# Substitutions in a minibinder against a Streptomyces polyketide cyclase

The target is a polyketide cyclase from Streptomyces.

Target sequence: MRLADGPHVECEIEISAEPKRVWELVSDISTSVRHSPELQEVEWLDGADGPAVGARFSGRNRNDVLGEWRTVSRIVEMVEQCSFRWEVVYGDRTSGEALAIWTYLLEPVAEGSGTRLRHGMRIGPARGPLHDFVEKYPEKEEQIIDGRLALLRTGIEATLAGVKAEAEA

Starting binder sequence: MSRKELIEKVVKEALKYKKENPDISEDELEEYAFEAILELAPELNLYEAFVLAKVVMEEIEKQEN

A model of the two together, with the target as the first chain:
């Protein structure tokens, strides 16, 4: 995939729990902290005390190879039992385009006794560090992007597996 | 090899290469580090290798200052 194509990855899992139960887990950002291999800590910003559209949070992220980095995110969509979406933004609170867009989508299955949960991330459209790497090595663009998407897929799959295990416990 | 051990080894190799090639540009040295990372840790993907090459260049800058 190339940056101009809007690189993204989405995975899904079927969970033997009602959408309400799954929603309670995924709409709580600390669930991602428990199950994401990258996200280590979150902190609500600007006096926020929980998830709501417009609320911002910072994240401390770590990977055994990549090291440690920080993100700032803003919740942009929260439709109960249906969708939860946040955007990664510049740490200086720049409005406008997002560095990345994270999504959870919930759909009832088995006449409402189960949930199909989709989780994914889209890179961009805002310019970030990945754009700098690609500009420096344009002949390696697809390999660089596919490398990041592979890491994201691993984290998304781990998160979905963790949510499933917790929801069905 | 741990991440720390890999970075330390590549920093040492890159500094040696820089001594042998004193006119080398930062971009050329970074490419050397990137290739060394992939040689020592072929399991890494290109995104991981580029991120680590940047870390190596930052460490070289710290040691030279």
């Amino acid at each position: 995939m190339r940056l101009a194509d809007g690189p993204h990855v989405e995975c899904e899992i079927e969970i033997s729990a009602e959408p309400k139960r799954v929603w309670e887990l995924v709409s709580d950002i600390s669930t991602s902290v428990r199950h994401s291999p990258e996200l280590q800590e979150v902190e609500w910003l600007d006096g926020a005390d929980g998830p709501a559209v417009g609320a911002r949070f910072s994240g401390r992220n770590r990977n055994d190879v990549l090291g440690e980095w920080r993100t700032v995110s803003r919740i942009v969509e929260m439709v109960e039992q249906c969708s939860f979406r946040w955007e990664v933004v510049y740490g200086d609170r720049t409005s406008g385009e997002a560095l990345a867009i994270w999504t959870y989508l919930l759909e009832p299955v088995a006449e409402g006794s189960g949930t199909r949960l989709r989780h994914g991330m889209r890179i961009g459209p805002a310019r970030g560090p990945l754009h700098d790497f690609v500009e420096k090595y344009p002949e390696k663009e697809e390999q660089i992007i596919d490398g990041r998407l592979a890491l994201l897929r691993t984290g998304i799959e781990a998160t979905l597996a963790g949510v499933k295990a917790e929801a069905e416990a | 090899m741990s991440r720390k051990e890999l970075i330390e080894k590549v920093v040492k190799e890159a500094l040696k290469y820089k001594k042998e090639n004193p006119d080398i540009s930062e971009d050329e040295l970074e490419e050397y580090a990137f290739e060394a990372i992939l040689e020592l840790a072929p399991e890494l993907n290109l995104y991981e290798a580029f991120v680590l090459a940047k870390v190596v260049m930052e460490e070289i800058e710290k040691q030279e200052n």

All structures and binding outcomes here are computed predictions, and none comes from an experiment.

## V51Y

Problem: V51, on the binder's third helix, rests against the target's L66 and F133. What does tyrosine do here?

Solution: Predicted binding is improved, and this mutant becomes the baseline. Y51 touches the same residues, and the binder's R3 gains a hydrogen bond to the backbone of target L66. The larger ring may cover this hydrophobic patch more fully.

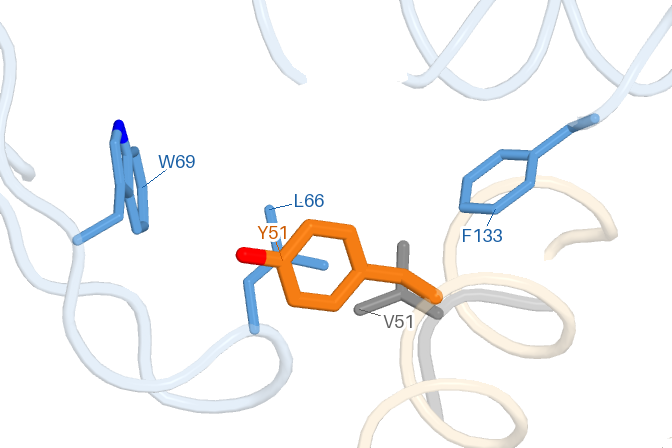
V51Y, with the old side chain in gray, the new one in orange and target residues L66, W69 and F133 in blue. Each close-up shows one of several predicted models, with close polar atoms joined by dashes; the discussion ignores those that don't recur across predictions.

## R3K

Problem: R3, on the binder's first helix, hydrogen-bonds to the backbone of target loop residues V65 and L66 and touches V65 and G67. How does lysine compare?

Solution: The predicted loss is large, and the binder cannot be placed reliably. Positive charge alone seems insufficient, perhaps because lysine lacks arginine's spread of hydrogen-bond donors.

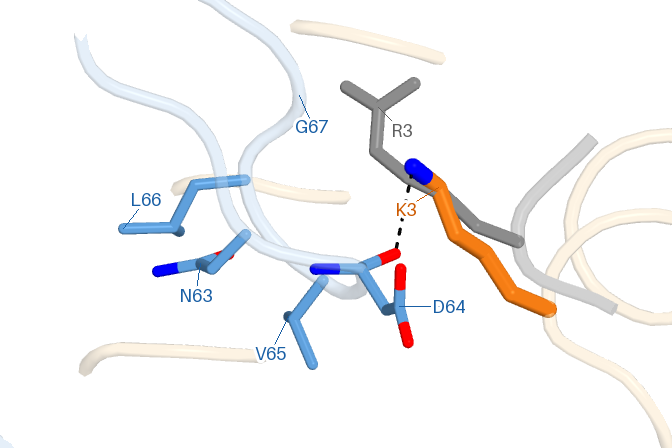
R3K beside target residues N63 to G67.

## Y51A

Problem: The binder's Y51 lies against target L66 and F133. What follows from replacing it with alanine?

Solution: Predicted binding is reduced. A51 keeps F133 but loses L66, probably because a methyl group cannot span both.

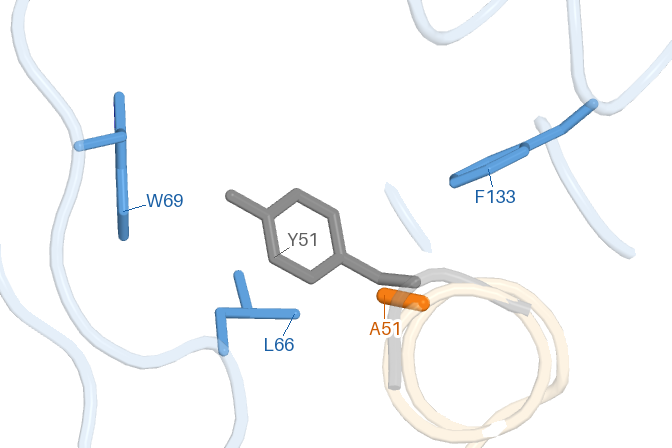
Y51A with target L66, W69 and F133.

## R3N

Problem: The binder's R3 bonds to the target backbone at V65 and L66. How does asparagine fare?

Solution: This mutant is a much poorer predicted binder. N3 bonds to the backbone of target D64 and V65 and still touches V65, but loses L66 and G67. The shorter, neutral amide seems unable to reproduce arginine's hold on the loop.

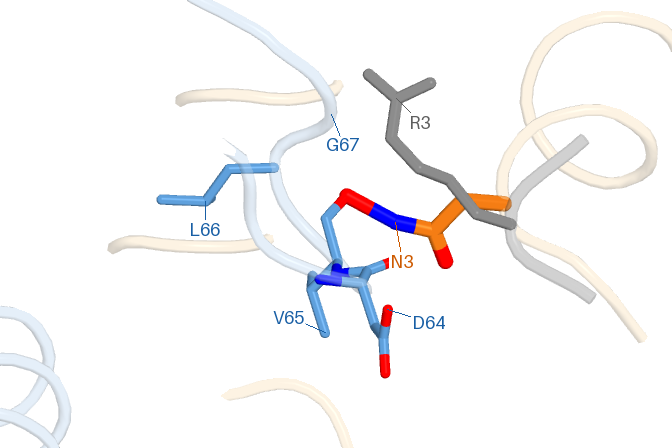
R3N beside target D64, V65, L66 and G67.

## L52A

Problem: L52, on the binder's third helix, sits against target V65. What is the effect of alanine?

Solution: Predicted binding is sharply reduced. A52 only grazes V65, and the binder's L44 loses its contact there. Binder R3 now touches target D64 but gives up its backbone hydrogen bonds. Leucine may therefore hold the target loop in position for other contacts.

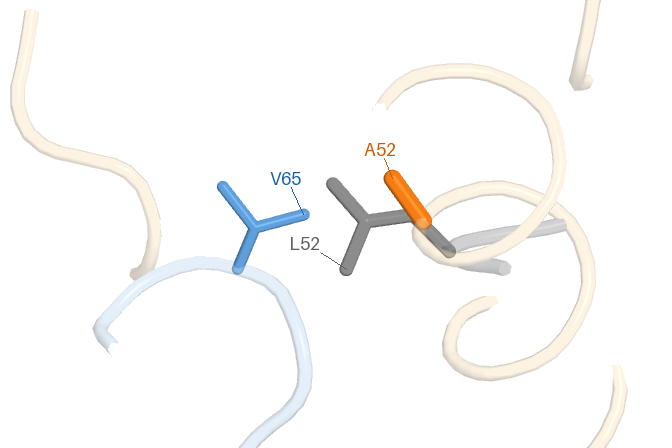
L52A next to target V65.

## F50Y

Problem: F50, on the binder's third helix, contacts target F133, Y137, K140 and I144. Does tyrosine's added hydroxyl matter?

Solution: Predicted binding is essentially unchanged, and the baseline stays. Y50 loses K140 but keeps the other contacts, suggesting that the hydroxyl is tolerated without adding anything.

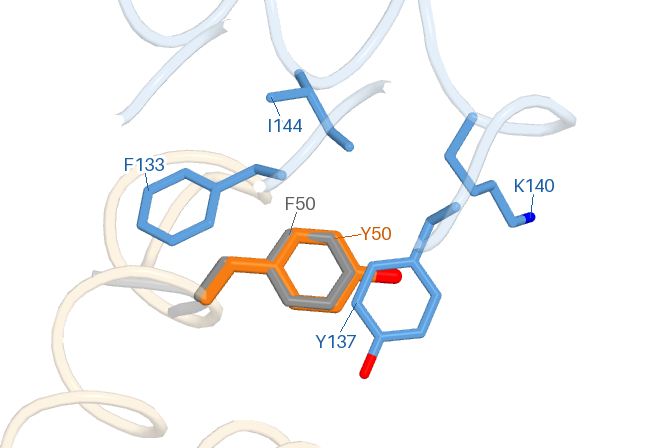
F50Y among target F133, Y137, K140 and I144.

## F50R

Problem: What happens when arginine replaces the binder's F50 against target F133, Y137, K140 and I144?

Solution: There is a large predicted loss, with no dependable bound arrangement. A positive charge probably sits badly on this largely hydrophobic surface, close to K140.

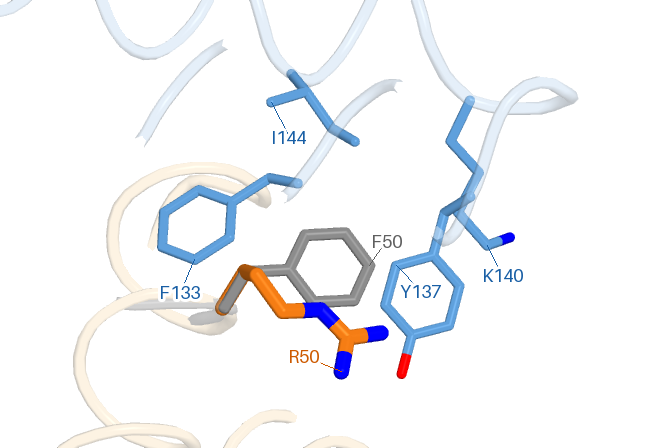
F50R laid onto the baseline's pose, with target F133, Y137, K140 and I144.

## R3H

Problem: The binder's R3 reaches target V65, L66 and G67. What does histidine make of this position?

Solution: Predicted binding is greatly reduced, and the binder's placement becomes uncertain. Histidine is shorter and mostly neutral, so it may fail to supply arginine's backbone hydrogen bonds.

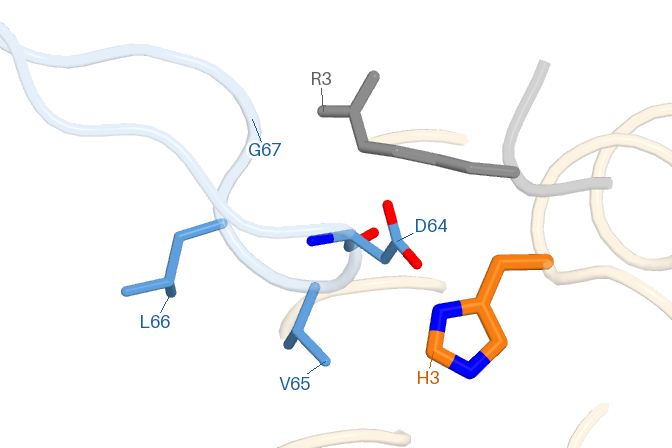
R3H near target residues D64 to G67.

## L52R

Problem: The binder's L52 makes a hydrophobic contact with target V65. How does arginine do instead?

Solution: The mutant is a far poorer predicted binder, and its contacts cannot be assigned with confidence. A charged, flexible side chain is probably a poor partner for valine's methyl groups.

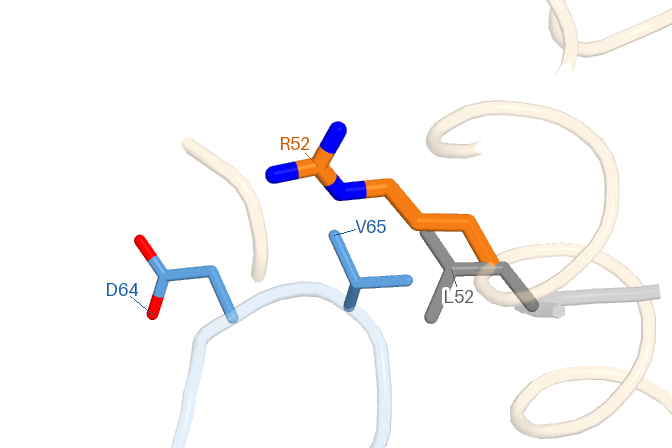
L52R with target D64 and V65.

## F50K

Problem: The binder's F50 ring meets target F133, Y137, K140 and I144. What does lysine bring?

Solution: It brings a large predicted loss, and no reliable complex emerges. As with arginine, the likely cost is a positive charge among nonpolar groups and near a target lysine.

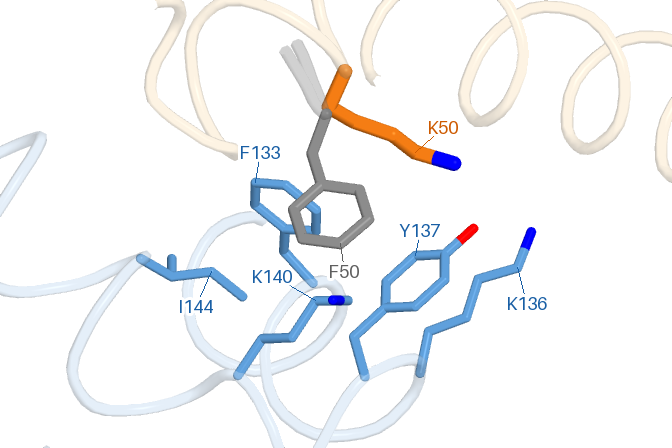
F50K with target F133, K136, Y137, K140 and I144.

## Y51F

Problem: The binder's Y51 touches target L66 and F133. What happens with phenylalanine, the same ring without the hydroxyl?

Solution: Predicted binding is reduced. F51 still touches both residues, so the contacts do not explain the loss, although the hydroxyl appears to contribute.

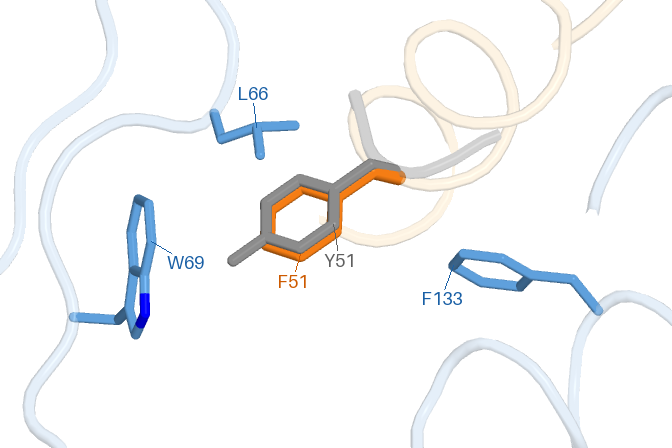
Y51F beside target L66, W69 and F133.

## K54E

Problem: K54, on the binder's third helix, leans on target F133. What does reversing its charge with glutamate do?

Solution: Predicted binding is about the same, and the baseline keeps lysine. E54 also touches F133, suggesting that this contact relies on the side chain's carbon stem more than its charge.

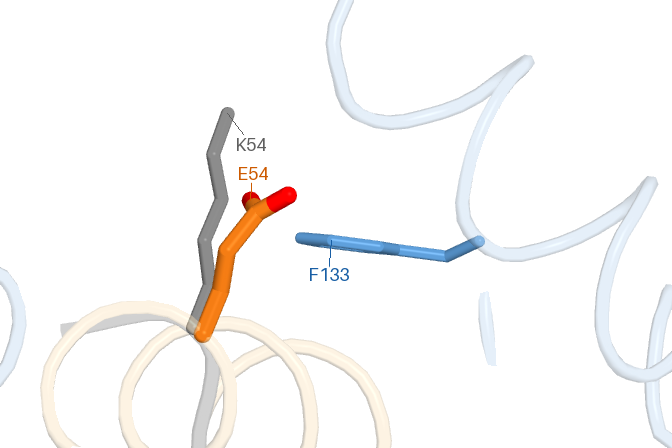
K54E next to target F133.

## Y51L

Problem: How does leucine compare with the binder's Y51 against target L66 and F133?

Solution: The predicted loss is large, and the binder has no trustworthy placement. Hydrophobicity alone seems insufficient. Leucine's shape may fit badly, though no contacts are available to explain why it costs more than alanine.

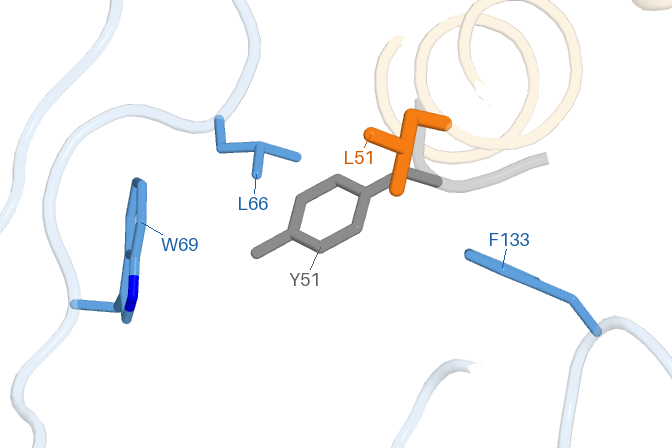
Y51L with target L66, W69 and F133.

## R3Y

Problem: The binder's R3 donates hydrogen bonds to the backbone of target V65 and L66. What results from tyrosine here?

Solution: This mutant is a poorer predicted binder. Y3 touches V65 but makes neither bond, which probably accounts for the loss. Its ring may partly compensate, since the drop is milder than with lysine, asparagine or histidine.

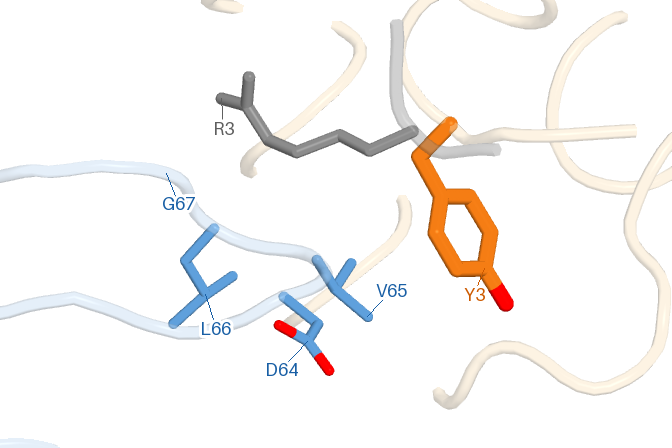
R3Y alongside target D64, V65, L66 and G67.

## E30D

Problem: E30, on the binder's second helix, forms a salt bridge with target K136. What changes with the shorter aspartate?

Solution: Predicted binding is practically unchanged, and the substitution is not kept. D30 preserves the salt bridge, presumably because the flexible lysine can reach either acid.

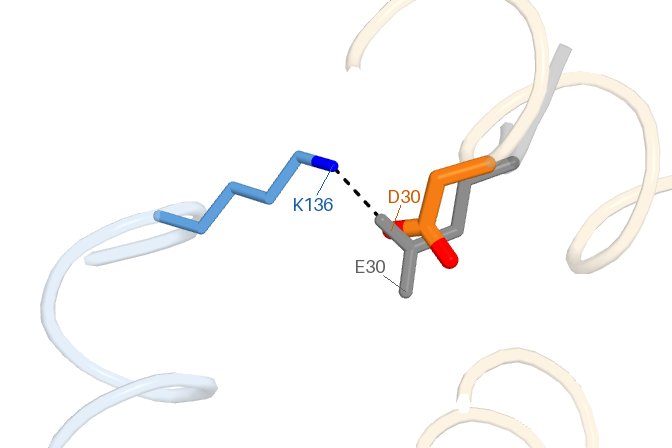
E30D with target K136.

## F50A

Problem: The binder's F50 lies against target F133, Y137, K140 and I144. How does alanine fare?

Solution: The predicted gain is large, and this mutant becomes the baseline. A50 touches only F133 and Y137, while the binder's F34 gains contact with target Y137 and binder E30 now nestles against target K136. Removing the ring may let the second helix settle closer to the target.

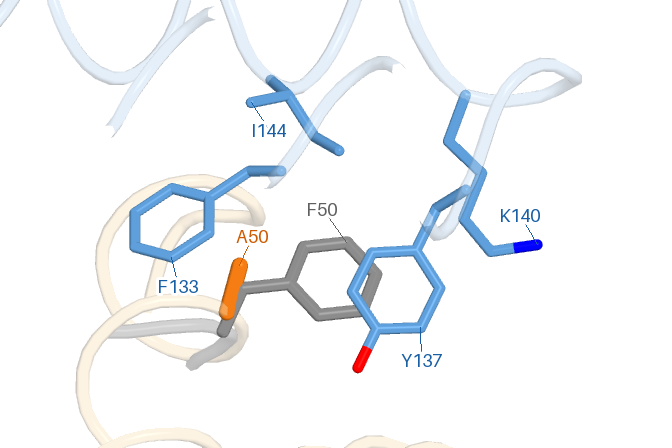
F50A among target F133, Y137, K140 and I144.

## N45W

Problem: N45, in the loop before the binder's third helix, touches target G147 and hydrogen-bonds to its backbone. What does tryptophan do?

Solution: Predicted binding is greatly reduced, and the bound arrangement is uncertain. The bulky indole probably loses the hydrogen bond and crowds a spot where glycine allows a close approach.

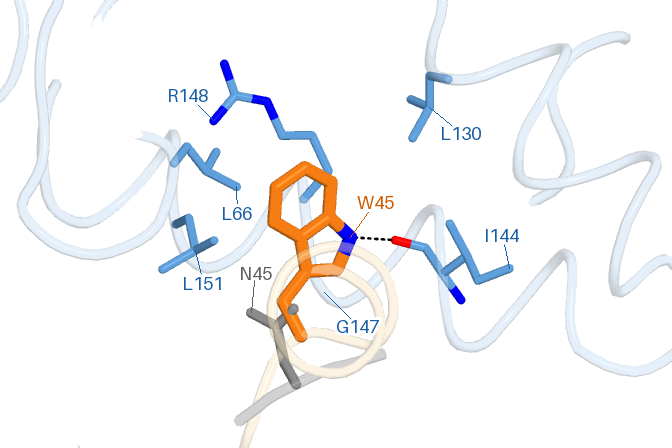
N45W with target residues including I144, G147, R148 and L151.

## The final design

The best design carries V51Y+F50A and is a far better predicted binder than the starting one.

Final binder sequence: MSRKELIEKVVKEALKYKKENPDISEDELEEYAFEAILELAPELNLYEAAYLAKVVMEEIEKQEN

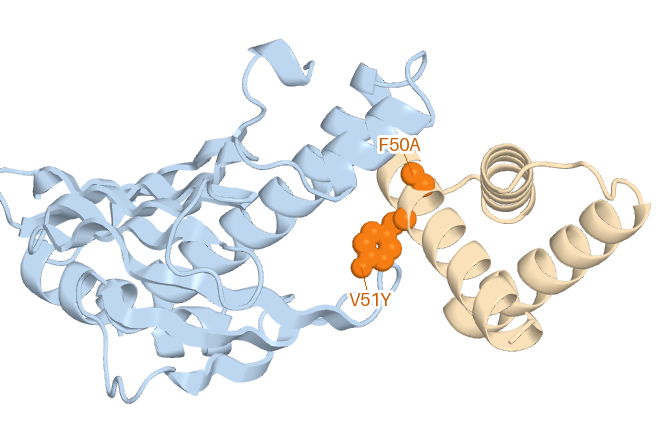
The final complex, with the target in pale blue, the binder in pale orange and the V51Y+F50A side chains as orange spheres.

## What the target wants from a binder

The predictions favor arginine at binder position 3, bonding to the backbone of target V65 and L66, with leucine at 52 against V65. At binder position 51 they favor tyrosine, spanning target L66 and F133, over valine, alanine, leucine or phenylalanine. Alanine does best of the residues tried at 50, apparently leaving room for binder F34 to meet target Y137.

Binder L46, Y47 and E48 also carry the interface, with Y47 reaching target L66, L130, F133 and the helix around G147, but their preferences are untested. There is some freedom at binder position 30, where either acid pairs with target K136, and at 54, which accepts lysine or glutamate.

The predictions argue against replacing binder R3, putting a positive charge at 50, using alanine or arginine at 52, or exchanging the compact, hydrogen-bonding N45 for tryptophan.